Engineer: The binder covers a patch of strands and loops on 2-C-methyl-D-erythritol 2,4-cyclodiphosphate synthase from Spiroplasma.

The target sequence is: MFRIGFSKDRHILTLGKGLTLGAVNVPSVFKAKAYSDGDVLLHAICESLYGAMGMDDLGTYFNKNTKPKGFSSTEIVEDVLKNLKEKEYKIENIDTLIVLDKPNLKEYKSTIKESVCNLFNLKLEQVSIKATTSEYTNENILDVFSNVLISKGE

The starting nanobody, numbered sequentially along its chain, is: QVQLVESGGGLVQAGDSLRLSCAASGLRGWLNELGWFRQAPGREREFVASITTSWGWTYGTDSVKGRFAISRDNAKNTMYLQMNSLKPEDTAVYYCAAMVGPKKLTHLAYWGQGTQVTVSS

Folding the sequences together gives this model.
């Protein structure tokens, strides 16, 4: 049996010491404005996995009442993995698209892919980290789209 | 056209203070945030400090915490970086940045040309 999940996560960029994407530091003059550590990629992936499991959105479980400001987005990953195990799902693949005008992610995509694979215990061929620009129409915005496929049983 | 002009750089001894200024002109729309970055030879540009315009919240990188203070003079459209207890590792070109856009938090970063700060031991 197969299930799909989808999400889109957007964060405003402000001046800062860099971006965190898939638990990888990407040098930038921006940071993502967020209550968490601002890892928009992990947020999108985890939210799409909650969706595939028929659960609520990320904010239902991770908010000011349950987590301190600046908490690591890897804590969300841990909760997602726990739920997948309890419901006997496995992840088949994760397909993501990062829309970011600056910086160019060409040099970071392979490191981000490896990090995501390690965090979710997946093979490299199960994860795609794609990047494109907004054609410079939204330079202060970081968007991530995530599609996932999960399976139960064979 | 948005223009940012830094001043106040120079050569100083370790332990000295400097005050950098950034004068902004040609601002059209919402000025949301002002900040300082620095770039040492052979290194990538790194964040130093920033200040928001609506509430005056300041942020700073750990390596300058307690030594550098960012402030702003609304009447002169000028931002300042007070740098105290300077160390040789603070040697860099310092750039000011402004986030300006047509709406609050929908903005582009504009950059000055930089001012050199050199701290000898």
């Amino acid at each position: 049996m197969f299930r799909i999940g989808f999400s889109k996560d957007r964060h405003i960029l402000t001046l800062g010491k860099g971006l965190t994407l898939g638990a990888v530091n990407v040098p930038s003059v921006f940071k993502a404005k967020a209550y968490s550590d601002g890892d928009v990629l992990l947020h999108a992936i985890c939210e799409s996995l909650y969706g595939a499991m028929g659960m609520d959105d990320l904010g239902t479980y991770f908010n000011k009442n349950t987590k301190p400001k600046g908490f690591s987005s890897t804590e969300i990953v841990e909760d997602v993995l726990k739920n997948l195990k309890e419901k006997e799902y496995k992840i088949e693949n994760i397909d993501t698209l990062i829309v970011l005008d600056k910086p160019n992610l060409k040099e970071y995509k392979s490191t981000i892919k490896e990090s995501v694979c390690n965090l979710f215990n997946l093979k490299l061929e199960q994860v795609s980290i794609k990047a494109t620009t907004s054609e410079y129409t939204n330079e202060n915005i970081l968007d991530v789209f995530s599609n996932v496929l999960i399976s139960k049983g064979e | 056209q948005v223009q940012l002009v830094e001043s106040g750089g120079g050569l100083v001894q370790a332990g000295d203070s400097l005050r950098l200024s950034c004068a902004a002109s040609g601002l059209r729309g919402w000025l949301n945030e002002l900040g300082w970055f620095r770039q040492a030879p052979g290194r990538e540009r790194e964040f130093v400090a920033s200040i928001t315009t609506s509430w005056g919240w300041t942020y700073g990188t750990d390596s300058v915490k307690g030594r550098f203070a960012i402030s702003r003079d609304n009447a002169k459209n000028t931002m300042y970086l007070q740098m105290n207890s300077l160390k040789p590792e603070d040697t860099a070109v310092y750039y000011c940045a402004a986030m300006v856009g047509p709406k609050k938090l929908t903005h582009l970063a504009y950059w000055g040309q930089g001012t050199q700060v050199t701290v000898s031991s």

Analyst: All structures and effects here come from computation, with no experimental measurement. Each variant is built on the best design so far and compared with it.

Engineer: I only have budget for variants that improve predicted binding. Does E33S qualify?

Analyst: It doesn't; predicted binding goes down. Glu33 in CDR1 rests against target Leu15 and hydrogen-bonds to its backbone. With serine, the binder finds no reliable placement, so this design may depend on the longer side chain.

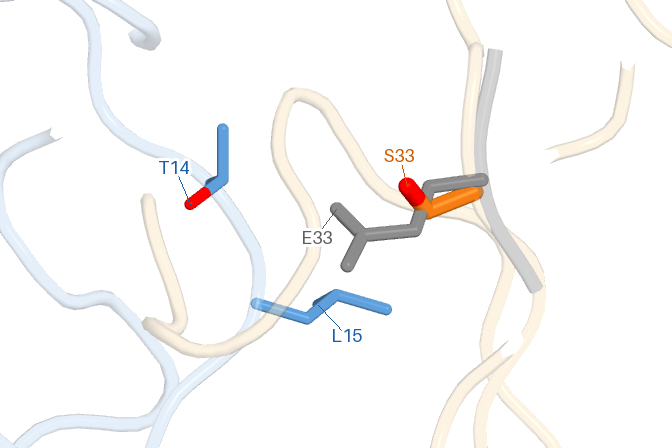
E33S overlaid on the earlier pose near Thr14 and Leu15, with the old side chain gray, the new one orange and target residues blue. Here and below, any dashes link polar atoms that lie close in one sampled model; some don't hold up in repeat predictions, and the text doesn't count them.

Engineer: Categorise W55D: affinity-enhancing, reducing or neutral.

Analyst: Affinity-enhancing, as modelled, so it stays. Neither residue at this CDR2 position touches the target consistently. Binder His107 gains a hydrogen bond to target Asn140, suggesting an indirect effect.

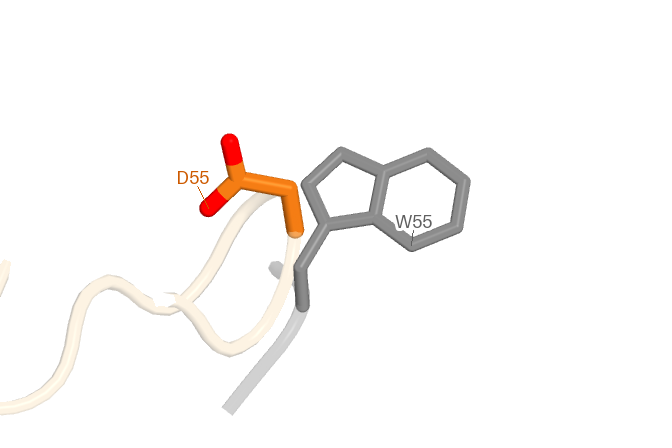
W55D, with no target residue close enough to draw.

Engineer: What does Y59N do to affinity?

Analyst: It leaves predicted affinity alone, and Tyr59 remains. This CDR2 tyrosine only grazes target Lys31, and asparagine grazes Lys31 and Leu15. Binder Leu105 loses its backbone hydrogen bond to target Asn140 at no evident cost.

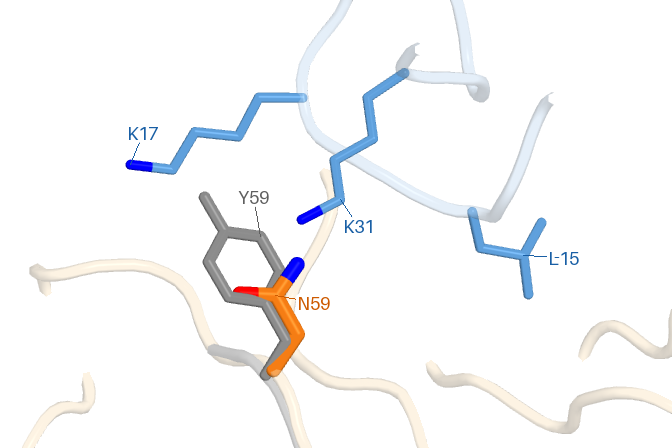
Y59N near target Leu15, Lys17 and Lys31.

Engineer: Would the binder bind better or worse after T106Y?

Analyst: Neither; it is predicted to be similar, so Thr106 remains. In CDR3, threonine brushes target Thr137 and Asn140. The larger ring also reaches Asn138 and Glu139, but never settles against this polar loop.

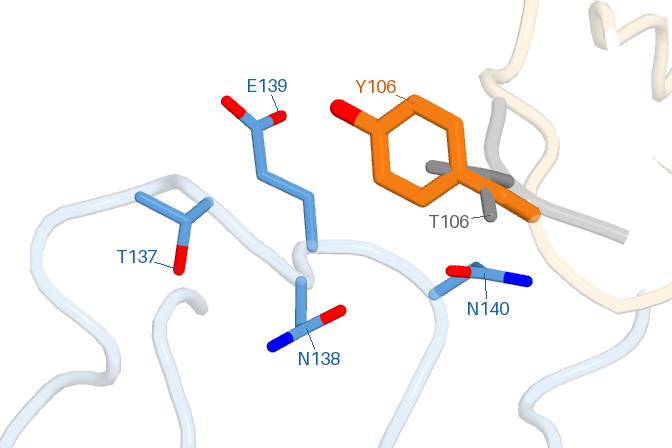
T106Y beside target Thr137, Asn138, Glu139 and Asn140.

Engineer: Say what G35E, Y59K and L108I together do to the interaction.

Analyst: They loosen it greatly in the prediction, leaving no dependable pose. Beforehand, Gly35 in CDR1 skims target Leu15, Tyr59 skims Lys31, and Leu108 in CDR3 leans on Glu139. A charged glutamate crowding the hydrophobic Leu15 could be responsible, but the swaps cannot be separated.

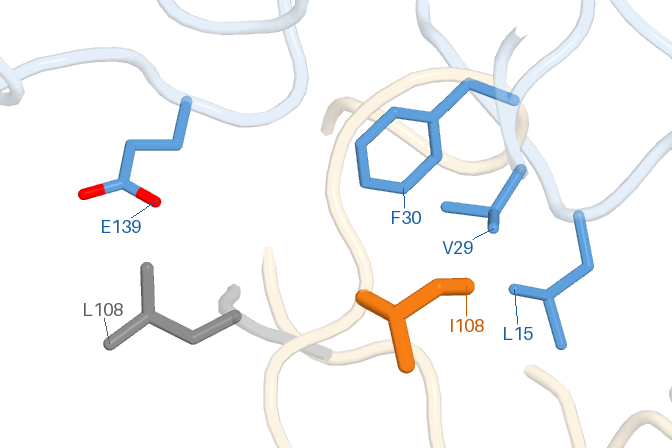
L108I overlaid on the earlier pose, near target Leu15, Val29, Phe30 and Glu139.

Engineer: What happens to affinity when L105G and H107A are introduced?

Analyst: Predicted affinity rises, and both CDR3 swaps are kept. Leu105 gives up packing against target Ile12 and its backbone bond to Asn140, with glycine making only light contact. Where His107 hydrogen-bonds to Asn140, Ala107 uses its backbone to bond with Asn138, Glu139 and Asn140. Binder Ala109 also gains a backbone bond to Glu139. The smaller pair may let the main chain approach this polar loop.

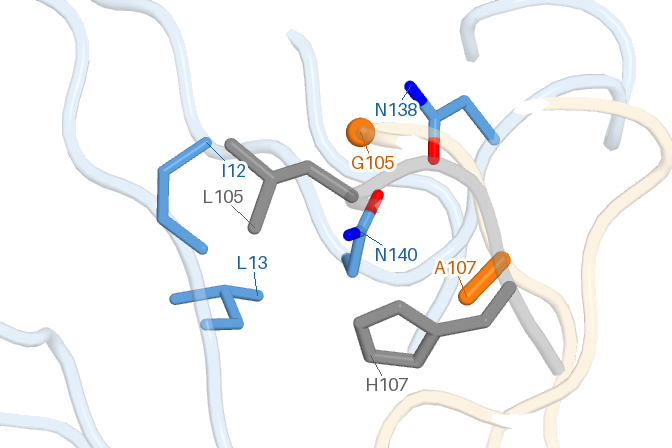
H107A and L105G near target Ile12, Leu13, Asn138 and Asn140.

Engineer: Does A109V earn a place in my budget?

Analyst: It does; predicted binding goes up, and we keep it. Both residues at this CDR3 position sit against target Phe30, but valine offers the ring more hydrophobic surface. Binder Met99 gains contact with target Leu13 and Thr14, and Pro102 with Asn140. That apparently outweighs losing backbone bonds from binder positions 107 and 109 to the Asn138–Glu139 stretch.

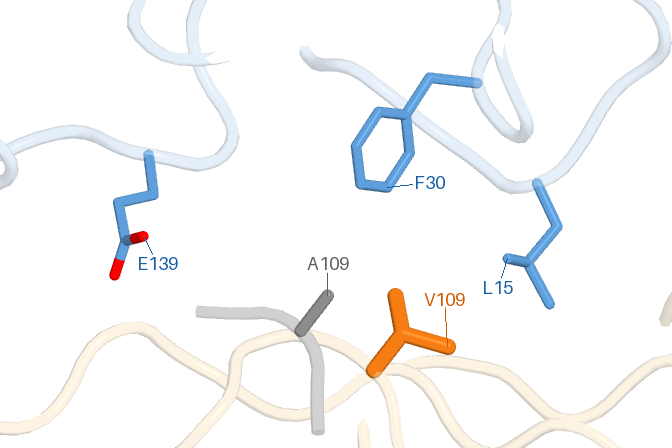
A109V near target Leu15, Phe30 and Glu139.

Engineer: Which category does M99F fall into?

Analyst: Affinity-reducing, by prediction, so Met99 stays. This CDR3 methionine nestles against target Leu13, Thr14, Leu15 and Phe30. Phenylalanine keeps these and adds Asn140, which binder Leu108 stops touching. A flexible chain may fit here better than a rigid ring.

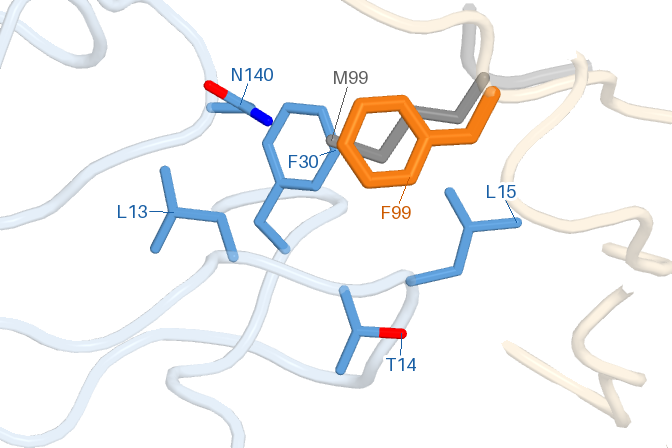
M99F among target Leu13, Thr14, Leu15, Phe30 and Asn140.

Engineer: What does E33S do to affinity in the design we have now?

Analyst: It raises predicted affinity and is carried forward. Serine loses glutamate's packing against target Thr14 and Leu15 but retains the hydrogen bond to Leu15's backbone. In CDR2, Ser50 gains a bond to that backbone, Thr52 meets target Lys33, and Asp55 forms a salt bridge with that lysine. Perhaps the shorter side chain lets CDR2 approach once the intervening swaps have steadied the binder.

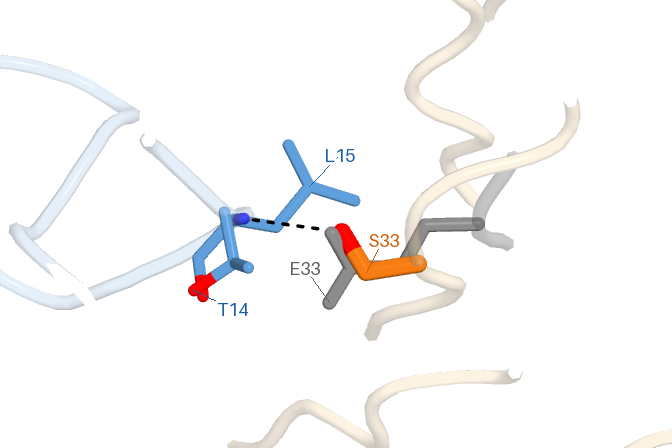
E33S beside target Thr14 and Leu15.

Engineer: Better or worse after S54N?

Analyst: Neither, as computed, so Ser54 remains. This CDR2 serine scarcely reaches target Lys33, and asparagine has no lasting contact, so little is at stake.

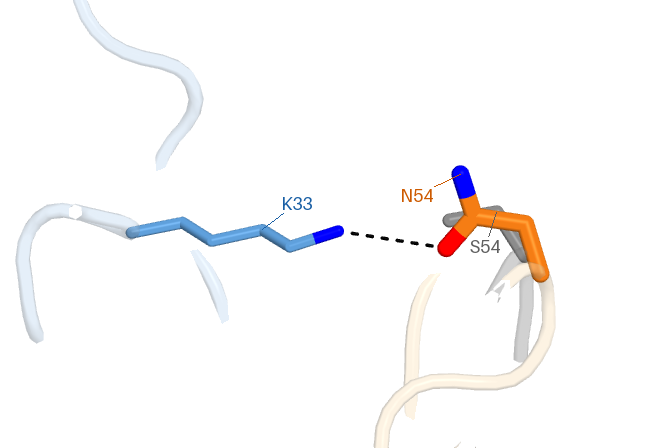
S54N near target Lys33.

Engineer: Tell me how P102I affects the interaction.

Analyst: Nothing notable; the modelled interaction holds, and Pro102 stays. Isoleucine loses this CDR3 proline's contact with target Asn140. Binder Ser33 gains a hydrogen bond to target Thr14 and packing against Thr14 and Leu15, which may compensate.

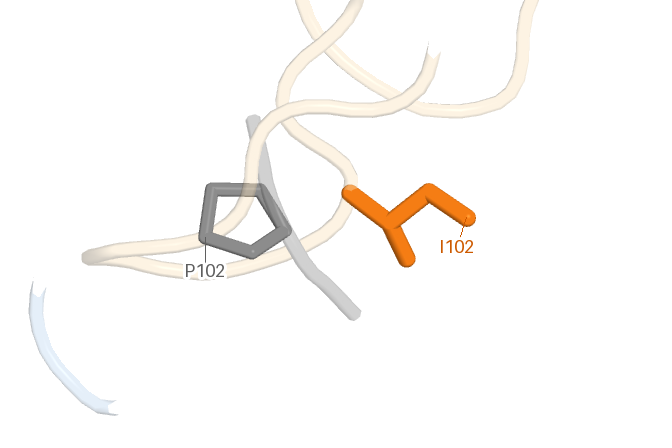
P102I, with the old binder laid onto the new pose and no target residue close enough to draw.

Engineer: What happens to affinity with L34M?

Analyst: Predicted affinity holds steady, and Leu34 remains. Both hydrophobic residues at this CDR1 position only skim target Leu15.

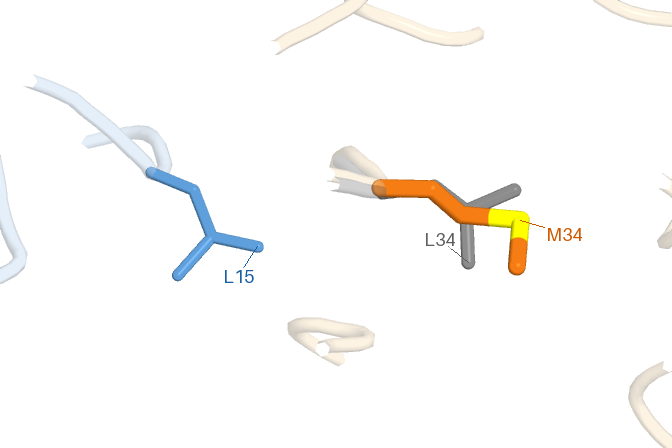
L34M near target Leu15.

Engineer: Do S54T, A97Q and M99N together qualify for the budget?

Analyst: They don't; predicted binding drops sharply, with no trustworthy pose. Beforehand, Ser54 grazes target Lys33, Ala97 in CDR3 grazes Leu15, and Met99 lies against Leu13 through Leu15, Phe30 and Asn140. Polar amides plausibly suit that largely hydrophobic patch poorly, though no single swap can be blamed.

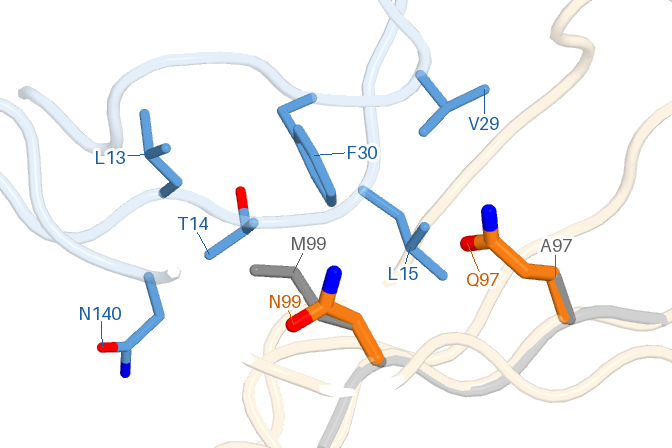
M99N and A97Q overlaid on the earlier pose, near target Leu13, Thr14, Leu15, Val29, Phe30 and Asn140.

Engineer: Categorise Y59W combined with P102I.

Analyst: Affinity-neutral in the prediction, so neither is kept. Tyr59 by now rests on target Lys31, and tryptophan extends to Lys69 as well. Ile102 again trades its Asn140 contact for Ser33's gains. Since P102I alone is neutral, the larger ring seems to add little.

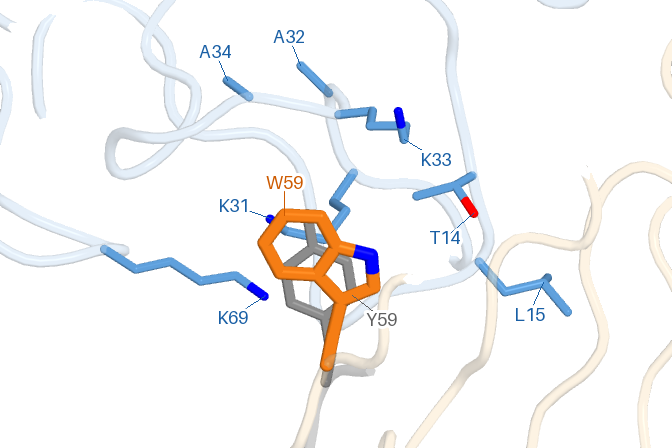
Y59W near target Thr14, Leu15, Lys31, Ala32, Lys33, Ala34 and Lys69.

Engineer: What do T52V, W57E and T106R do to affinity?

Analyst: They raise predicted affinity, and all are kept. In CDR2, Val52 preserves threonine's packing against target Thr14 and Lys33. Trp57 spreads across target Lys33, Ala34, Tyr35 and Lys69, whereas Glu57 forms a salt bridge with Lys69. Arg106 lies against target Glu139 where threonine has no stable contact, and binder Gly105 gains a main-chain hydrogen bond with that glutamate. Complementary charges are a plausible explanation, but the credit belongs to the set.

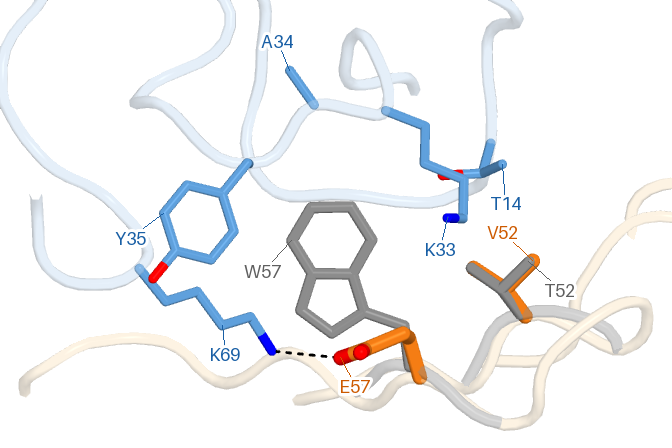
W57E and T52V near target Thr14, Lys33, Ala34, Tyr35 and Lys69.

Engineer: Would it bind better or worse with L31I and P102Y?

Analyst: It is expected to be similar, so neither is adopted. Position 31 in CDR1 stays off the target either way, and Tyr102 loses proline's contact with Asn140. Binder Ser33 picks up target Thr14, while binder Asn32 lets go of Thr14 and Leu13's backbone, an apparently even trade.

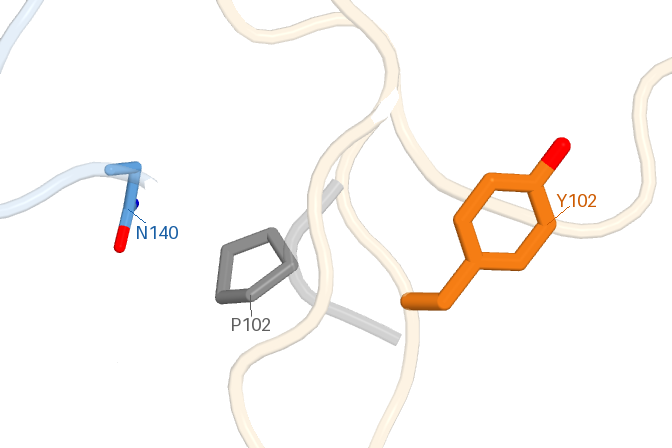
P102Y near target Asn140.

Engineer: Say what K104G does to the interaction.

Analyst: The predicted interaction holds, and Lys104 remains. Lysine and glycine both just brush target Tyr136, so this CDR3 side chain seems to contribute little.

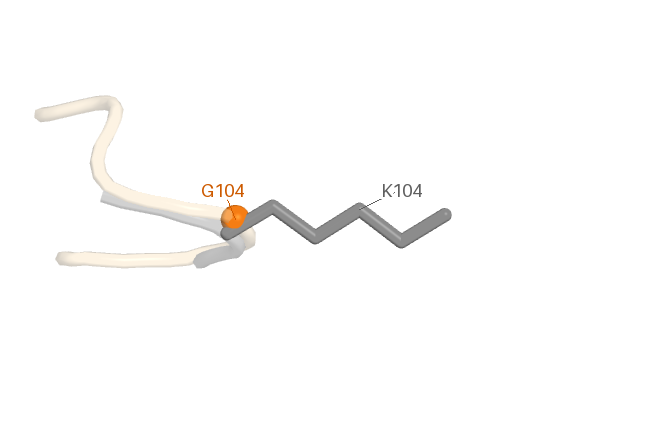
K104G, with no target residue close enough to draw.

Engineer: Which design comes out best overall?

Analyst: The one carrying E33S, T52V, W55D, W57E, L105G, T106R, H107A and A109V. It has a confident modelled interface and is predicted to bind far better than the start.

Its sequence is: QVQLVESGGGLVQAGDSLRLSCAASGLRGWLNSLGWFRQAPGREREFVASIVTSDGETYGTDSVKGRFAISRDNAKNTMYLQMNSLKPEDTAVYYCAAMVGPKKGRALVYWGQGTQVTVSS

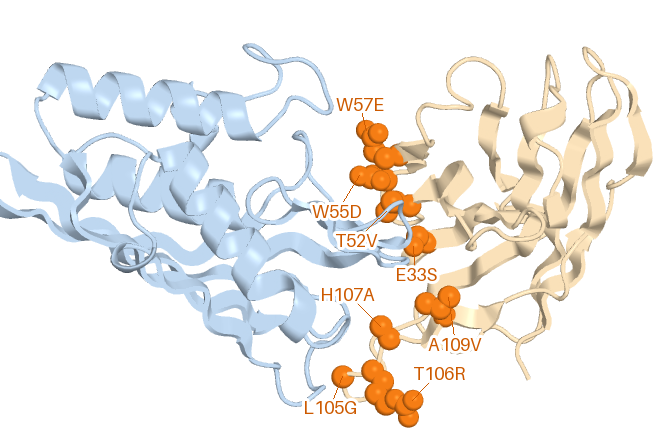
The final complex, with the target pale blue, the binder pale orange and side chains that differ from the start as orange spheres.

Engineer: So what does this target want from a binder?

Analyst: The predictions favor hydrophobic cover for target Leu15, Val29 and Phe30, supplied by binder Met99 and Val109 with framework Phe37 and Trp111. Small polar side chains at binder 32, 33 and 50 bond to the backbone of target Leu13 and Leu15, although Ser33 helps only in the later design. Acidic residues at binder 55 and 57 pair with target Lys33 and Lys69. Along the target's Glu139 loop, the predictions favor small residues at binder 105 and 107 that offer backbone hydrogen bonds, with Arg106 alongside.

Swaps at binder 34, 54, 59, 102 and 104 offer little predicted gain. The predictions argue against phenylalanine at 99 and, less certainly because those swaps come in groups, against charged or polar side chains at 35, 97 and 99, beside target Leu15.